# Sequence changes in an antibody Fv modelled against a PTS EIIB domain

The target was a PTS EIIB type-1 domain-containing protein.

Target sequence: MLKALSRVFKMLTQVNPNLVQDVDTIINAIGGMENLVETGACATRLRLTLKDTSIVNQKALKAHGAHGVVIIDERHIQIIYGVKANTYSQEMEERRIKHI

Starting Fv, with heavy (HC) and light (LC) chains each numbered sequentially: VH: DVQLQESGPSLVKPSQTLSLTCSVTGDFSNFVRWSWIRKFPGNRLEYMGYVNINGKTGYNPSLKSRISITRDTSKNQYYLDLNSVTTEDTATYYCANNGKGYWGQGTLVTVSA VL: DIVLTQSPATLSVTPGNSVSLSCRASQSVDDYLHWYQQKSHESPRLLIKYASTRESGIPSRFSGSGSGTDFTLSINSVETEDFGMYFCQQRYSSIYTFGGGTKLEIK

Backbone model:
């Protein structure tokens, strides 16, 4: 009984491995956690504030599945990921807060 | 590689407009901001202003209404106009990209009667 | 505007010794502080970005530290090729102001 409850609790609290891998790829493509200042999303876009948008690997983001990458200015970028954008934003914000 | 090259007159008379061109070649797809910077005699650097990839400009308040920075994206050229120059505008003028560490060679402009 | 004050104005050093150059900002710039080297008749060269990150190709004897208002560029075991001007630049505001510079010269 205790082992079964522990197992169920562990399954309910585990992060989706595909989400983890996806966010790792995005973070690497944007220049790492040290470049990430603020996260956000709309319905279809990640809306990020970075220290430096010029170091973003746009090809890597498109290869990962981004439909487009829009550099707004030196600190603001939007990445079009469709319905996944909000989920990615939430996971990225969790990591940013944890590892400040 | 990316190359930035300044071009324009080396001598300008007081009260005239100083006009310079920055020509950019190579892979600059991630270049977000183009800046004009000048170095005075005595080794002081002054950030003059910029134009961003989104077309937005910004100017050092010390230059206010005298400065204009424009671009022609079809030619990959960025322009500096500085109106009503005086001998105190004598400097080496650089175009540069924002934080990529790319600078032109610089062009010395002398303002003298 | 954000004013950057560099000190000392001139720093004389015997090659092989280590030095520290100071840059102080009139208000916090977080870590948006960058260091440049400029030798005679050359364009400025980016050394350190974001206070402490060495630019690719810059020797490890160059290092940066600080945040907020007080920043330091350190050069361990100065070499003869290191002599010249050093400038700090802030990129916190949209107008990227420079410090007045420190001249590093042979003692």
């Amino acid at each position: 009984m205790l082992k079964a409850l522990s197992r169920v609790f562990k399954m309910l609290t585990q992060v989706n491995p595909n989400l983890v891998q996806d966010v790792d790829t995005i973070i690497n493509a944007i220049g790492g956690m040290e470049n990430l200042v603020e996260t956000g999303a709309c319905a279809t876009r990640l809306r990020l504030t970075l220290k430096d948008t010029s170091i973003v690997n746009q090809k890597a983001l498109k290869a990962h599945g981004a439909h487009g990458v829009v550099i707004i200015d030196e600190r603001h970028i939007q990445i079009i990921y469709g319905v996944k954008a909000n989920t990615y934003s939430q996971e990225m914000e969790e990591r940013r807060i944890k590892h400040i | 590689d990316v190359q930035l090259q300044e071009s324009g007159p080396s001598l300008v008379k007081p009260s005239q407009t100083l006009s310079l061109t920055c020509s950019v070649t190579g892979d600059f797809s991630n270049f977000v901001r183009w800046s004009w910077i000048r170095k005075f005699p005595g080794n002081r650097l002054e950030y003059m202003g910029y134009v961003n990839i989104n077309g937005k400009t910004g100017y050092n308040p010390s230059l206010k209404s005298r400065i204009s920075i424009t671009r022609d994206t079809s030619k990959n050229q960025y322009y500096l106009d500085l109106n009503s120059v005086t001998t105190e505008d004598t400097a080496t003028y650089y175009c540069a990209n924002n934080g990529k560490g790319y600078w032109g060679q610089g062009t010395l402009v002398t303002v003298s009667a | 505007d954000i004013v950057l004050t560099q000190s000392p104005a001139t720093l004389s050093v015997t090659p092989g010794n280590s030095v520290s150059l100071s840059c102080r900002a009139s208000q916090s710039v977080d870590d948006y502080l960058h260091w440049y080297q400029q030798k005679s008749h050359e364009s400025p060269r980016l050394l350190i970005k974001y206070a402490s990150t060495r630019e690719s190709g810059i020797p490890s004897r160059f290092s940066g530290s600080g945040s907020g208002t007080d920043f330091t560029l350190s050069i361990n075991s100065v070499e003869t090729e290191d002599f010249g001007m050093y400038f700090c630049q802030q990129r916190y505001s949209s107008i990227y102001t420079f410090g007045g510079g420190t001249k590093l010269e042979i003692k």

All structures and binding changes were computational predictions, and none was measured experimentally.

1. The first candidate changed HC asparagine 54 to serine, LC tyrosine 32 to arginine and LC tyrosine 50 to proline. HC Asn54 had hydrogen-bonded to the target Ile72 backbone, LC Tyr32 had rested against target Arg75, and LC Tyr50 against target Lys51 and Asp52, also bonding to the Lys51 backbone. Computed binding went down, and the starting design remained the parent. No reliable pose emerged; replacing two aromatic rings with a positive charge and a proline may have suited these basic neighbours poorly.

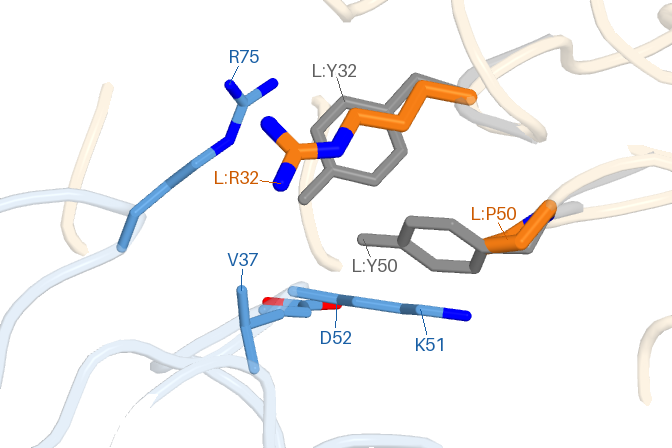
LC Tyr32 to Arg and Tyr50 to Pro, overlaid on the parent pose, with old side chains gray, new ones orange and target Val37, Lys51, Asp52 and Arg75 blue. Each close-up shows one of several predicted models, with close polar atoms joined by dashes; some don't hold up in repeat predictions, and the text doesn't count them.

2. HC arginine 33 was changed to glutamine, asparagine 52 to serine and asparagine 54 to phenylalanine. These had respectively formed a salt bridge with target Glu74, grazed target Asp73 and Glu74, and bonded to the target Ile72 backbone. Predicted affinity decreased. The pose was uncertain, but glutamine cannot supply the charge, nor phenylalanine the side-chain hydrogen bond.

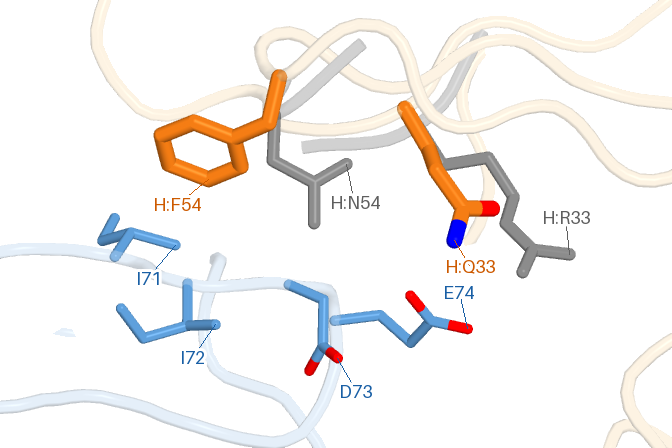
HC Arg33 to Gln and Asn54 to Phe, overlaid on the parent pose near target Ile71 through Glu74.

3. This candidate changed HC asparagine 52 to aspartate, LC tyrosine 50 to phenylalanine and LC glutamate 55 to leucine. Only LC Tyr50 had made substantial contact, with target Lys51 and Asp52. The combination was predicted to stabilize the complex and became the parent. LC Phe50 kept the packing without the hydrogen bond, while the other new residues made no lasting contact. HC Asn54 gained a bond to the target Ile71 backbone, possibly reflecting a better-seated loop.

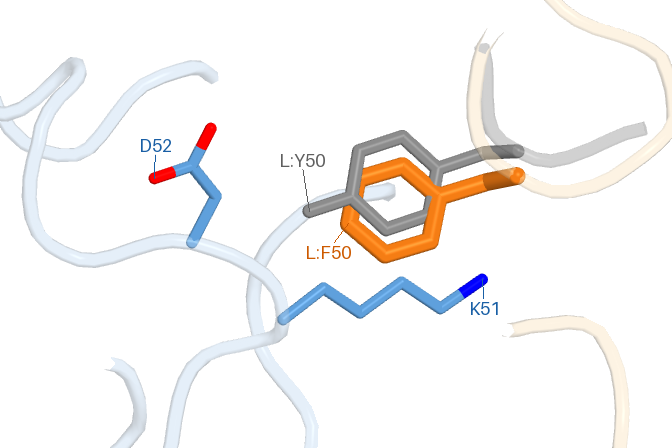
LC Tyr50 to Phe beside target Lys51 and Asp52.

4. HC glycine 99 was changed to leucine, LC tyrosine 32 to isoleucine and LC serine 93 to tyrosine. The glycine had brushed target Asp52 and Ser54, the tyrosine had lain against target Arg75, and the serine had lacked a consistent contact. Computed binding went down sharply. No dependable pose was obtained, although losing the ring beside Arg75 was a plausible contributor.

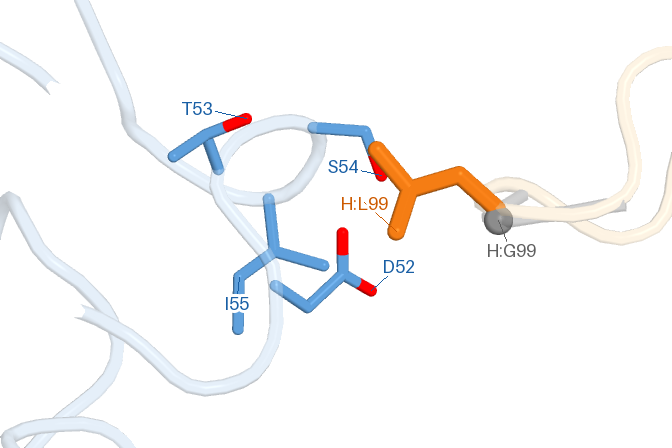
HC Gly99 to Leu, overlaid on the parent pose near target Asp52 through Ile55.

5. The sole change was HC valine 32 to threonine, at a position nestled among target Ser54, Ile71, Asp73 and Glu74. It was predicted to be very damaging, and the pose became uncertain. Because the two side chains are similar in shape, the site probably required a nonpolar group.

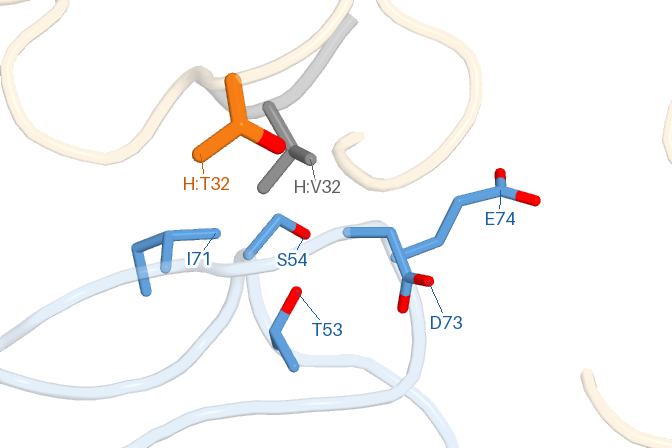
HC Val32 to Thr, overlaid on the parent pose among target Ser54, Ile71, Asp73 and Glu74.

6. HC phenylalanine 28 was changed to serine, HC isoleucine 53 to leucine and LC phenylalanine 50 to tyrosine. The first had made no regular contact, the second had touched target Ile71, and the third target Lys51 and Asp52. Predicted affinity decreased greatly. With no reliable pose, lost loop support and altered packing could not be distinguished.

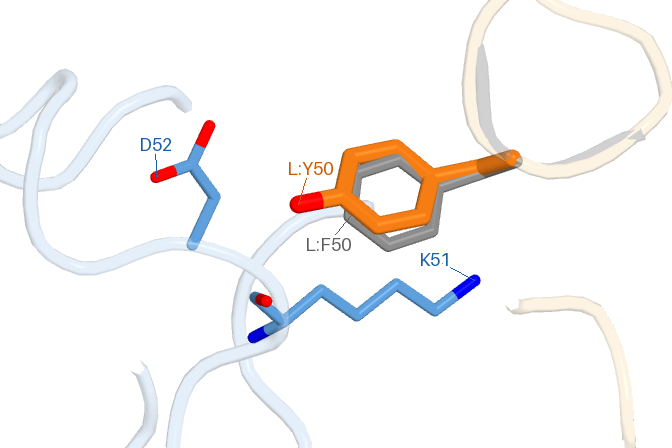
LC Phe50 to Tyr, overlaid on the parent pose beside target Lys51 and Asp52.

7. HC lysine 100, which leaned on target Ser54 in the parent, was changed to arginine. This was predicted to be advantageous and was carried forward. HC Arg100 kept the packing and added a hydrogen bond to the Ser54 backbone, although HC Asn30 lost its bond to the target Val56 backbone. The broad guanidinium group, with several donors, probably reached the backbone more readily.

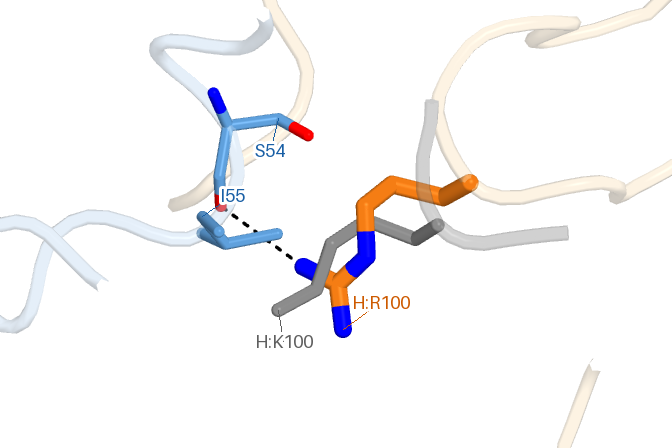
HC Lys100 to Arg beside target Ser54 and Ile55.

8. The changes were HC glycine 99 to glutamate, LC phenylalanine 50 to asparagine and LC arginine 91 to lysine. The first two had bordered target Asp52, with LC Phe50 also covering target Lys51, and the LC Arg91 backbone had bonded to target Arg75. The set was predicted to destabilize the complex severely. No trustworthy pose resulted; charge repulsion near Asp52 and loss of the ring were possible causes.

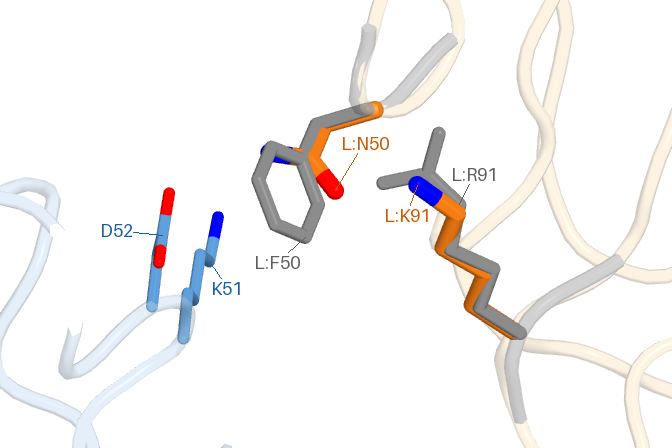
LC Phe50 to Asn and Arg91 to Lys, overlaid on the parent pose near target Lys51 and Asp52.

9. LC phenylalanine 50, lying against target Lys51 and Asp52, was changed to tyrosine on its own. Computed binding went down. The tyrosine bonded to the Lys51 backbone, and HC Asn30 recovered its bond to target Val56, but packing on Asp52 disappeared. The hydroxyl may have shifted the ring, at a cost the added bonds did not repay.

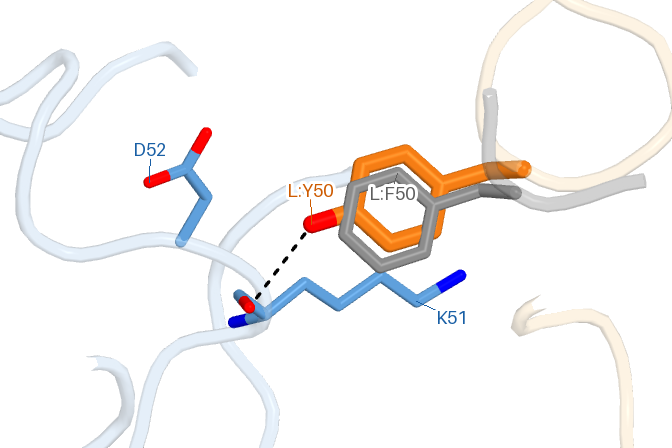
LC Phe50 to Tyr beside target Lys51 and Asp52.

10. This candidate changed HC valine 32 to methionine, HC glycine 99 to asparagine and LC tyrosine 92 to glutamine. The valine had contacted target Ser54, Ile71, Asp73 and Glu74, the glycine had grazed target Asp52 and Ser54, and the tyrosine's backbone had bonded to target Arg75. Predicted affinity decreased markedly. HC Asn99 and LC Gln92 added hydrogen bonds to Asp52 and Arg75, respectively, but HC Met32 no longer packed against Ser54 or Ile71. As with threonine, valine's compact nonpolar fit appeared hard to replace.

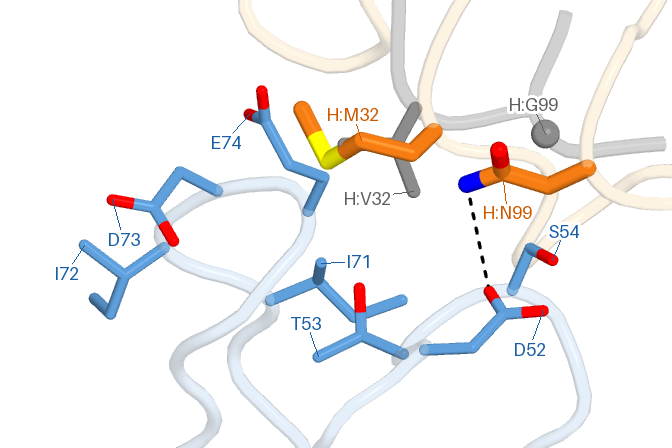
HC Val32 to Met and Gly99 to Asn among target Asp52 through Ser54 and Ile71 through Glu74.

11. HC phenylalanine 31, which had no persistent contact, and HC glycine 99, at the edge of target Asp52 and Ser54, were both changed to leucine. The pair was predicted to be harmful. HC Leu99 packed against Asp52, HC Leu31 stayed clear of the target, and HC Asn30 regained its bond to target Val56. These contacts did not explain the decline.

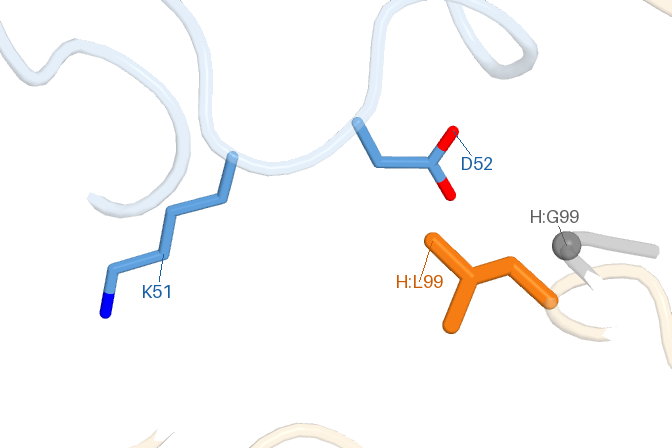
HC Gly99 to Leu near target Lys51 and Asp52.

12. HC asparagine 30 was changed to glutamate, HC isoleucine 53 to lysine and LC tyrosine 96 to tryptophan. They had respectively bonded to the target Ser54 backbone, touched target Ile71 and bonded to target Glu74. Computed binding went down steeply, leaving no credible pose. Each change could have contributed, by removing a donor, placing charge on a nonpolar patch or adding bulk.

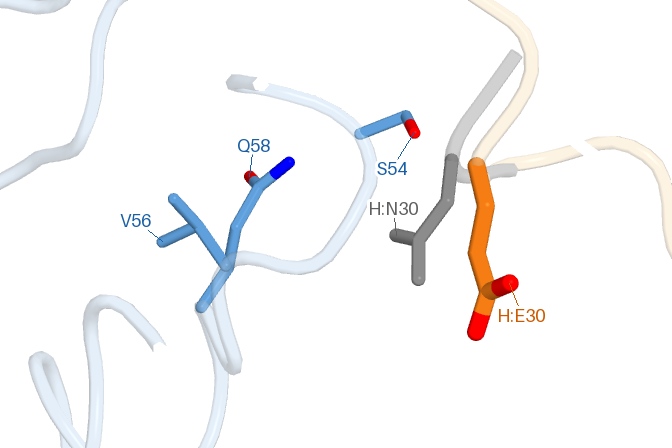
HC Asn30 to Glu, overlaid on the parent pose near target Ser54, Val56 and Gln58.

13. HC serine 29, which made no stable contact with the target, was changed to lysine. Predicted affinity decreased. The lysine made none either, so any effect was presumably indirect, perhaps on the loop carrying HC Asn30 and Val32.

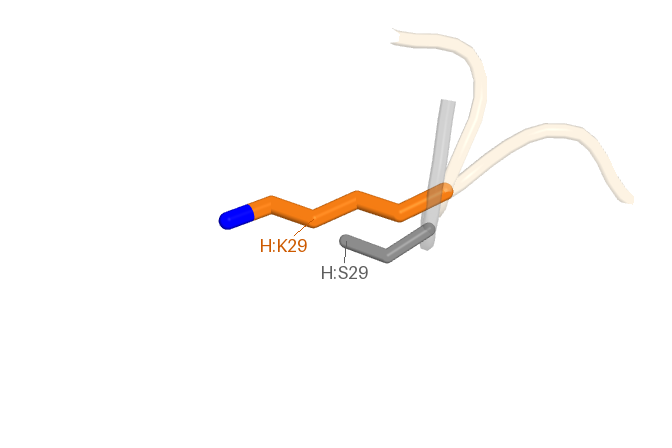
HC Ser29 to Lys, with no target residue close enough to be drawn.

14. HC asparagine 30 and LC tyrosine 32 were both changed to leucine. The former had bonded to the target Ser54 backbone, and the latter had lain against target Lys51 and Arg75. The pair was predicted to be highly damaging. The pose was unresolved, but leucine offers neither an amide for hydrogen bonding nor an aromatic face for basic side chains.

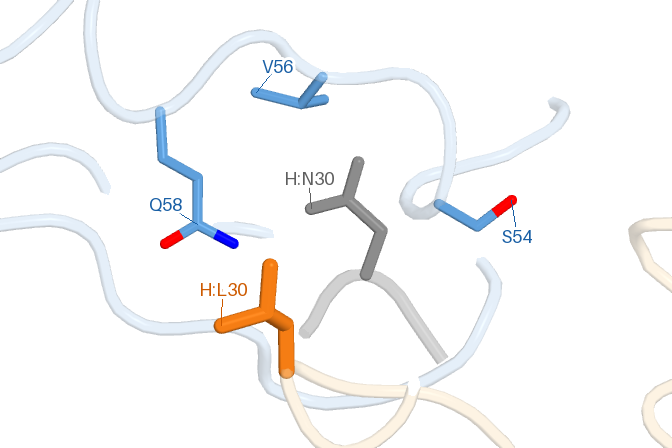
HC Asn30 to Leu, overlaid on the parent pose near target Ser54, Val56 and Gln58.

15. HC arginine 33, the salt-bridge partner of target Glu74, was changed to histidine, and HC asparagine 54, bonded to the backbone of target Ile71 and Ile72, to alanine. These changes were predicted to destabilize the complex strongly, and no reliable pose emerged. Histidine is shorter and mostly neutral, and alanine has no polar side chain, so both anchors were probably lost.

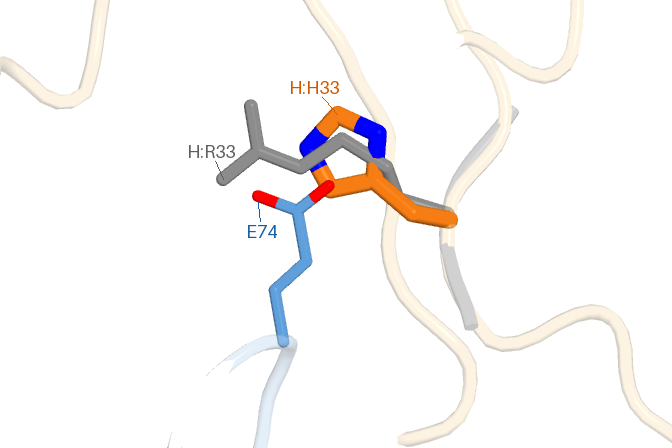
HC Arg33 to His, overlaid on the parent pose beside target Glu74.

16. HC glycine 99 was changed to leucine, LC valine 29 to isoleucine and LC arginine 91 to valine. The glycine had skimmed target Asp52 and Ser54, the valine had lacked regular contact, and the arginine's backbone had bonded to target Arg75. Computed binding went up, making this the parent. HC Leu99 packed against target Asp52 and Glu74, LC Val91 kept the backbone bond, and LC Ile29 stayed off the interface. LC Tyr96 gained packing on Glu74 and a bond to Arg75, while LC Tyr92 lost its Arg75 bond. Given the declines in candidates 4 and 11, HC Leu99 may have needed room freed by the smaller LC Val91.

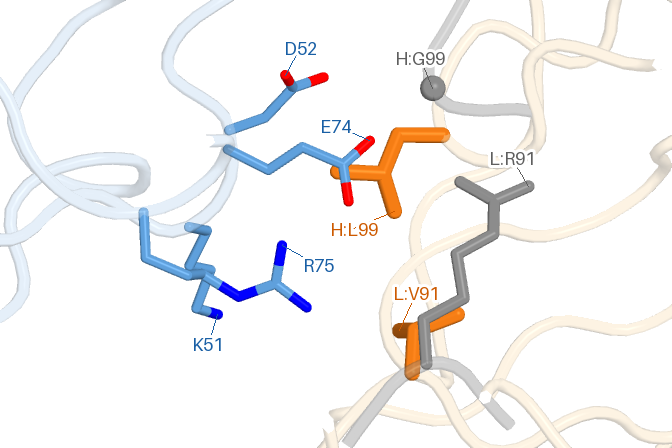
HC Gly99 to Leu and LC Arg91 to Val near target Lys51, Asp52, Glu74 and Arg75.

17. HC phenylalanine 31 was changed to leucine and LC aspartate 30 to serine; neither had contacted the target consistently. The pair was predicted to be helpful and was retained. HC Leu31 only grazed target Ser54 and LC Ser30 made no steady contact, but HC Asn30 gained packing on Ser54 and HC Arg100 on target Ile55. The loops may have settled closer, although candidate 11 suggested that HC Leu31 was no benefit in every setting.

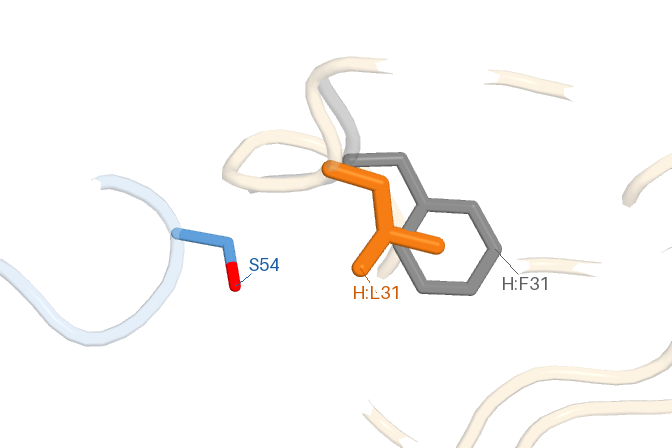
HC Phe31 to Leu near target Ser54.

Candidate 17 was the best overall, with a confidently modelled interface and far higher predicted affinity than the starting design. It carried HC Leu31, Asp52, Leu99 and Arg100, and LC Ile29, Ser30, Phe50, Leu55 and Val91.

Final sequence: VH: DVQLQESGPSLVKPSQTLSLTCSVTGDFSNLVRWSWIRKFPGNRLEYMGYVDINGKTGYNPSLKSRISITRDTSKNQYYLDLNSVTTEDTATYYCANNLRGYWGQGTLVTVSA VL: DIVLTQSPATLSVTPGNSVSLSCRASQSISDYLHWYQQKSHESPRLLIKFASTRLSGIPSRFSGSGSGTDFTLSINSVETEDFGMYFCQQVYSSIYTFGGGTKLEIK

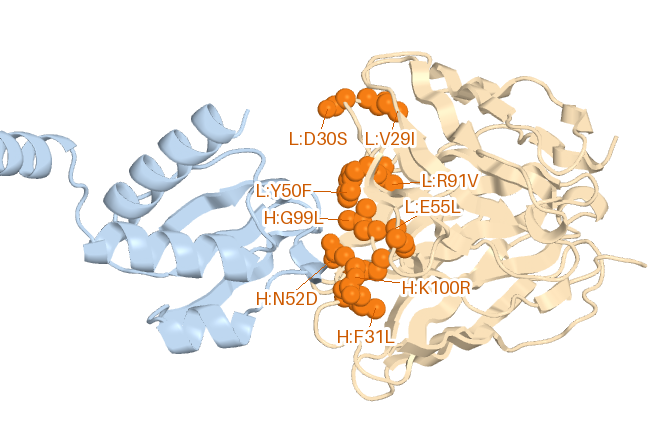
The final complex, with the target pale blue, the binder pale orange and side chains differing from the start as orange spheres.

Taken together, the predictions favored a compact nonpolar residue at HC Val32, between target Ser54, Ile71, Asp73 and Glu74, with HC Ile53 also covering Ile71. Exposed target backbone was met by hydrogen-bonding side chains: HC Asn30 and Arg100 around Ser54, and HC Asn54 at Ile71 and Ile72. Opposite charges paired HC Arg33 with target Glu74 and LC Asp31 with target Lys51, although the latter pair was never varied. Aromatic rings suited target Lys51 (LC Phe50), Arg75 (LC Tyr32 and Tyr96) and Glu74 (LC Tyr96). HC Leu99 was favored beside target Asp52 and Glu74 only in designs that also carried LC Val91 and Ile29.

Single changes argued against threonine at HC 32, tyrosine in place of phenylalanine at LC 50 and lysine at HC 29. Combined changes argued, less specifically, against removing the asparagine anchors, the HC Arg33 salt bridge or the aromatic rings. Extra hydrogen bonds did not raise predicted affinity when existing packing was lost.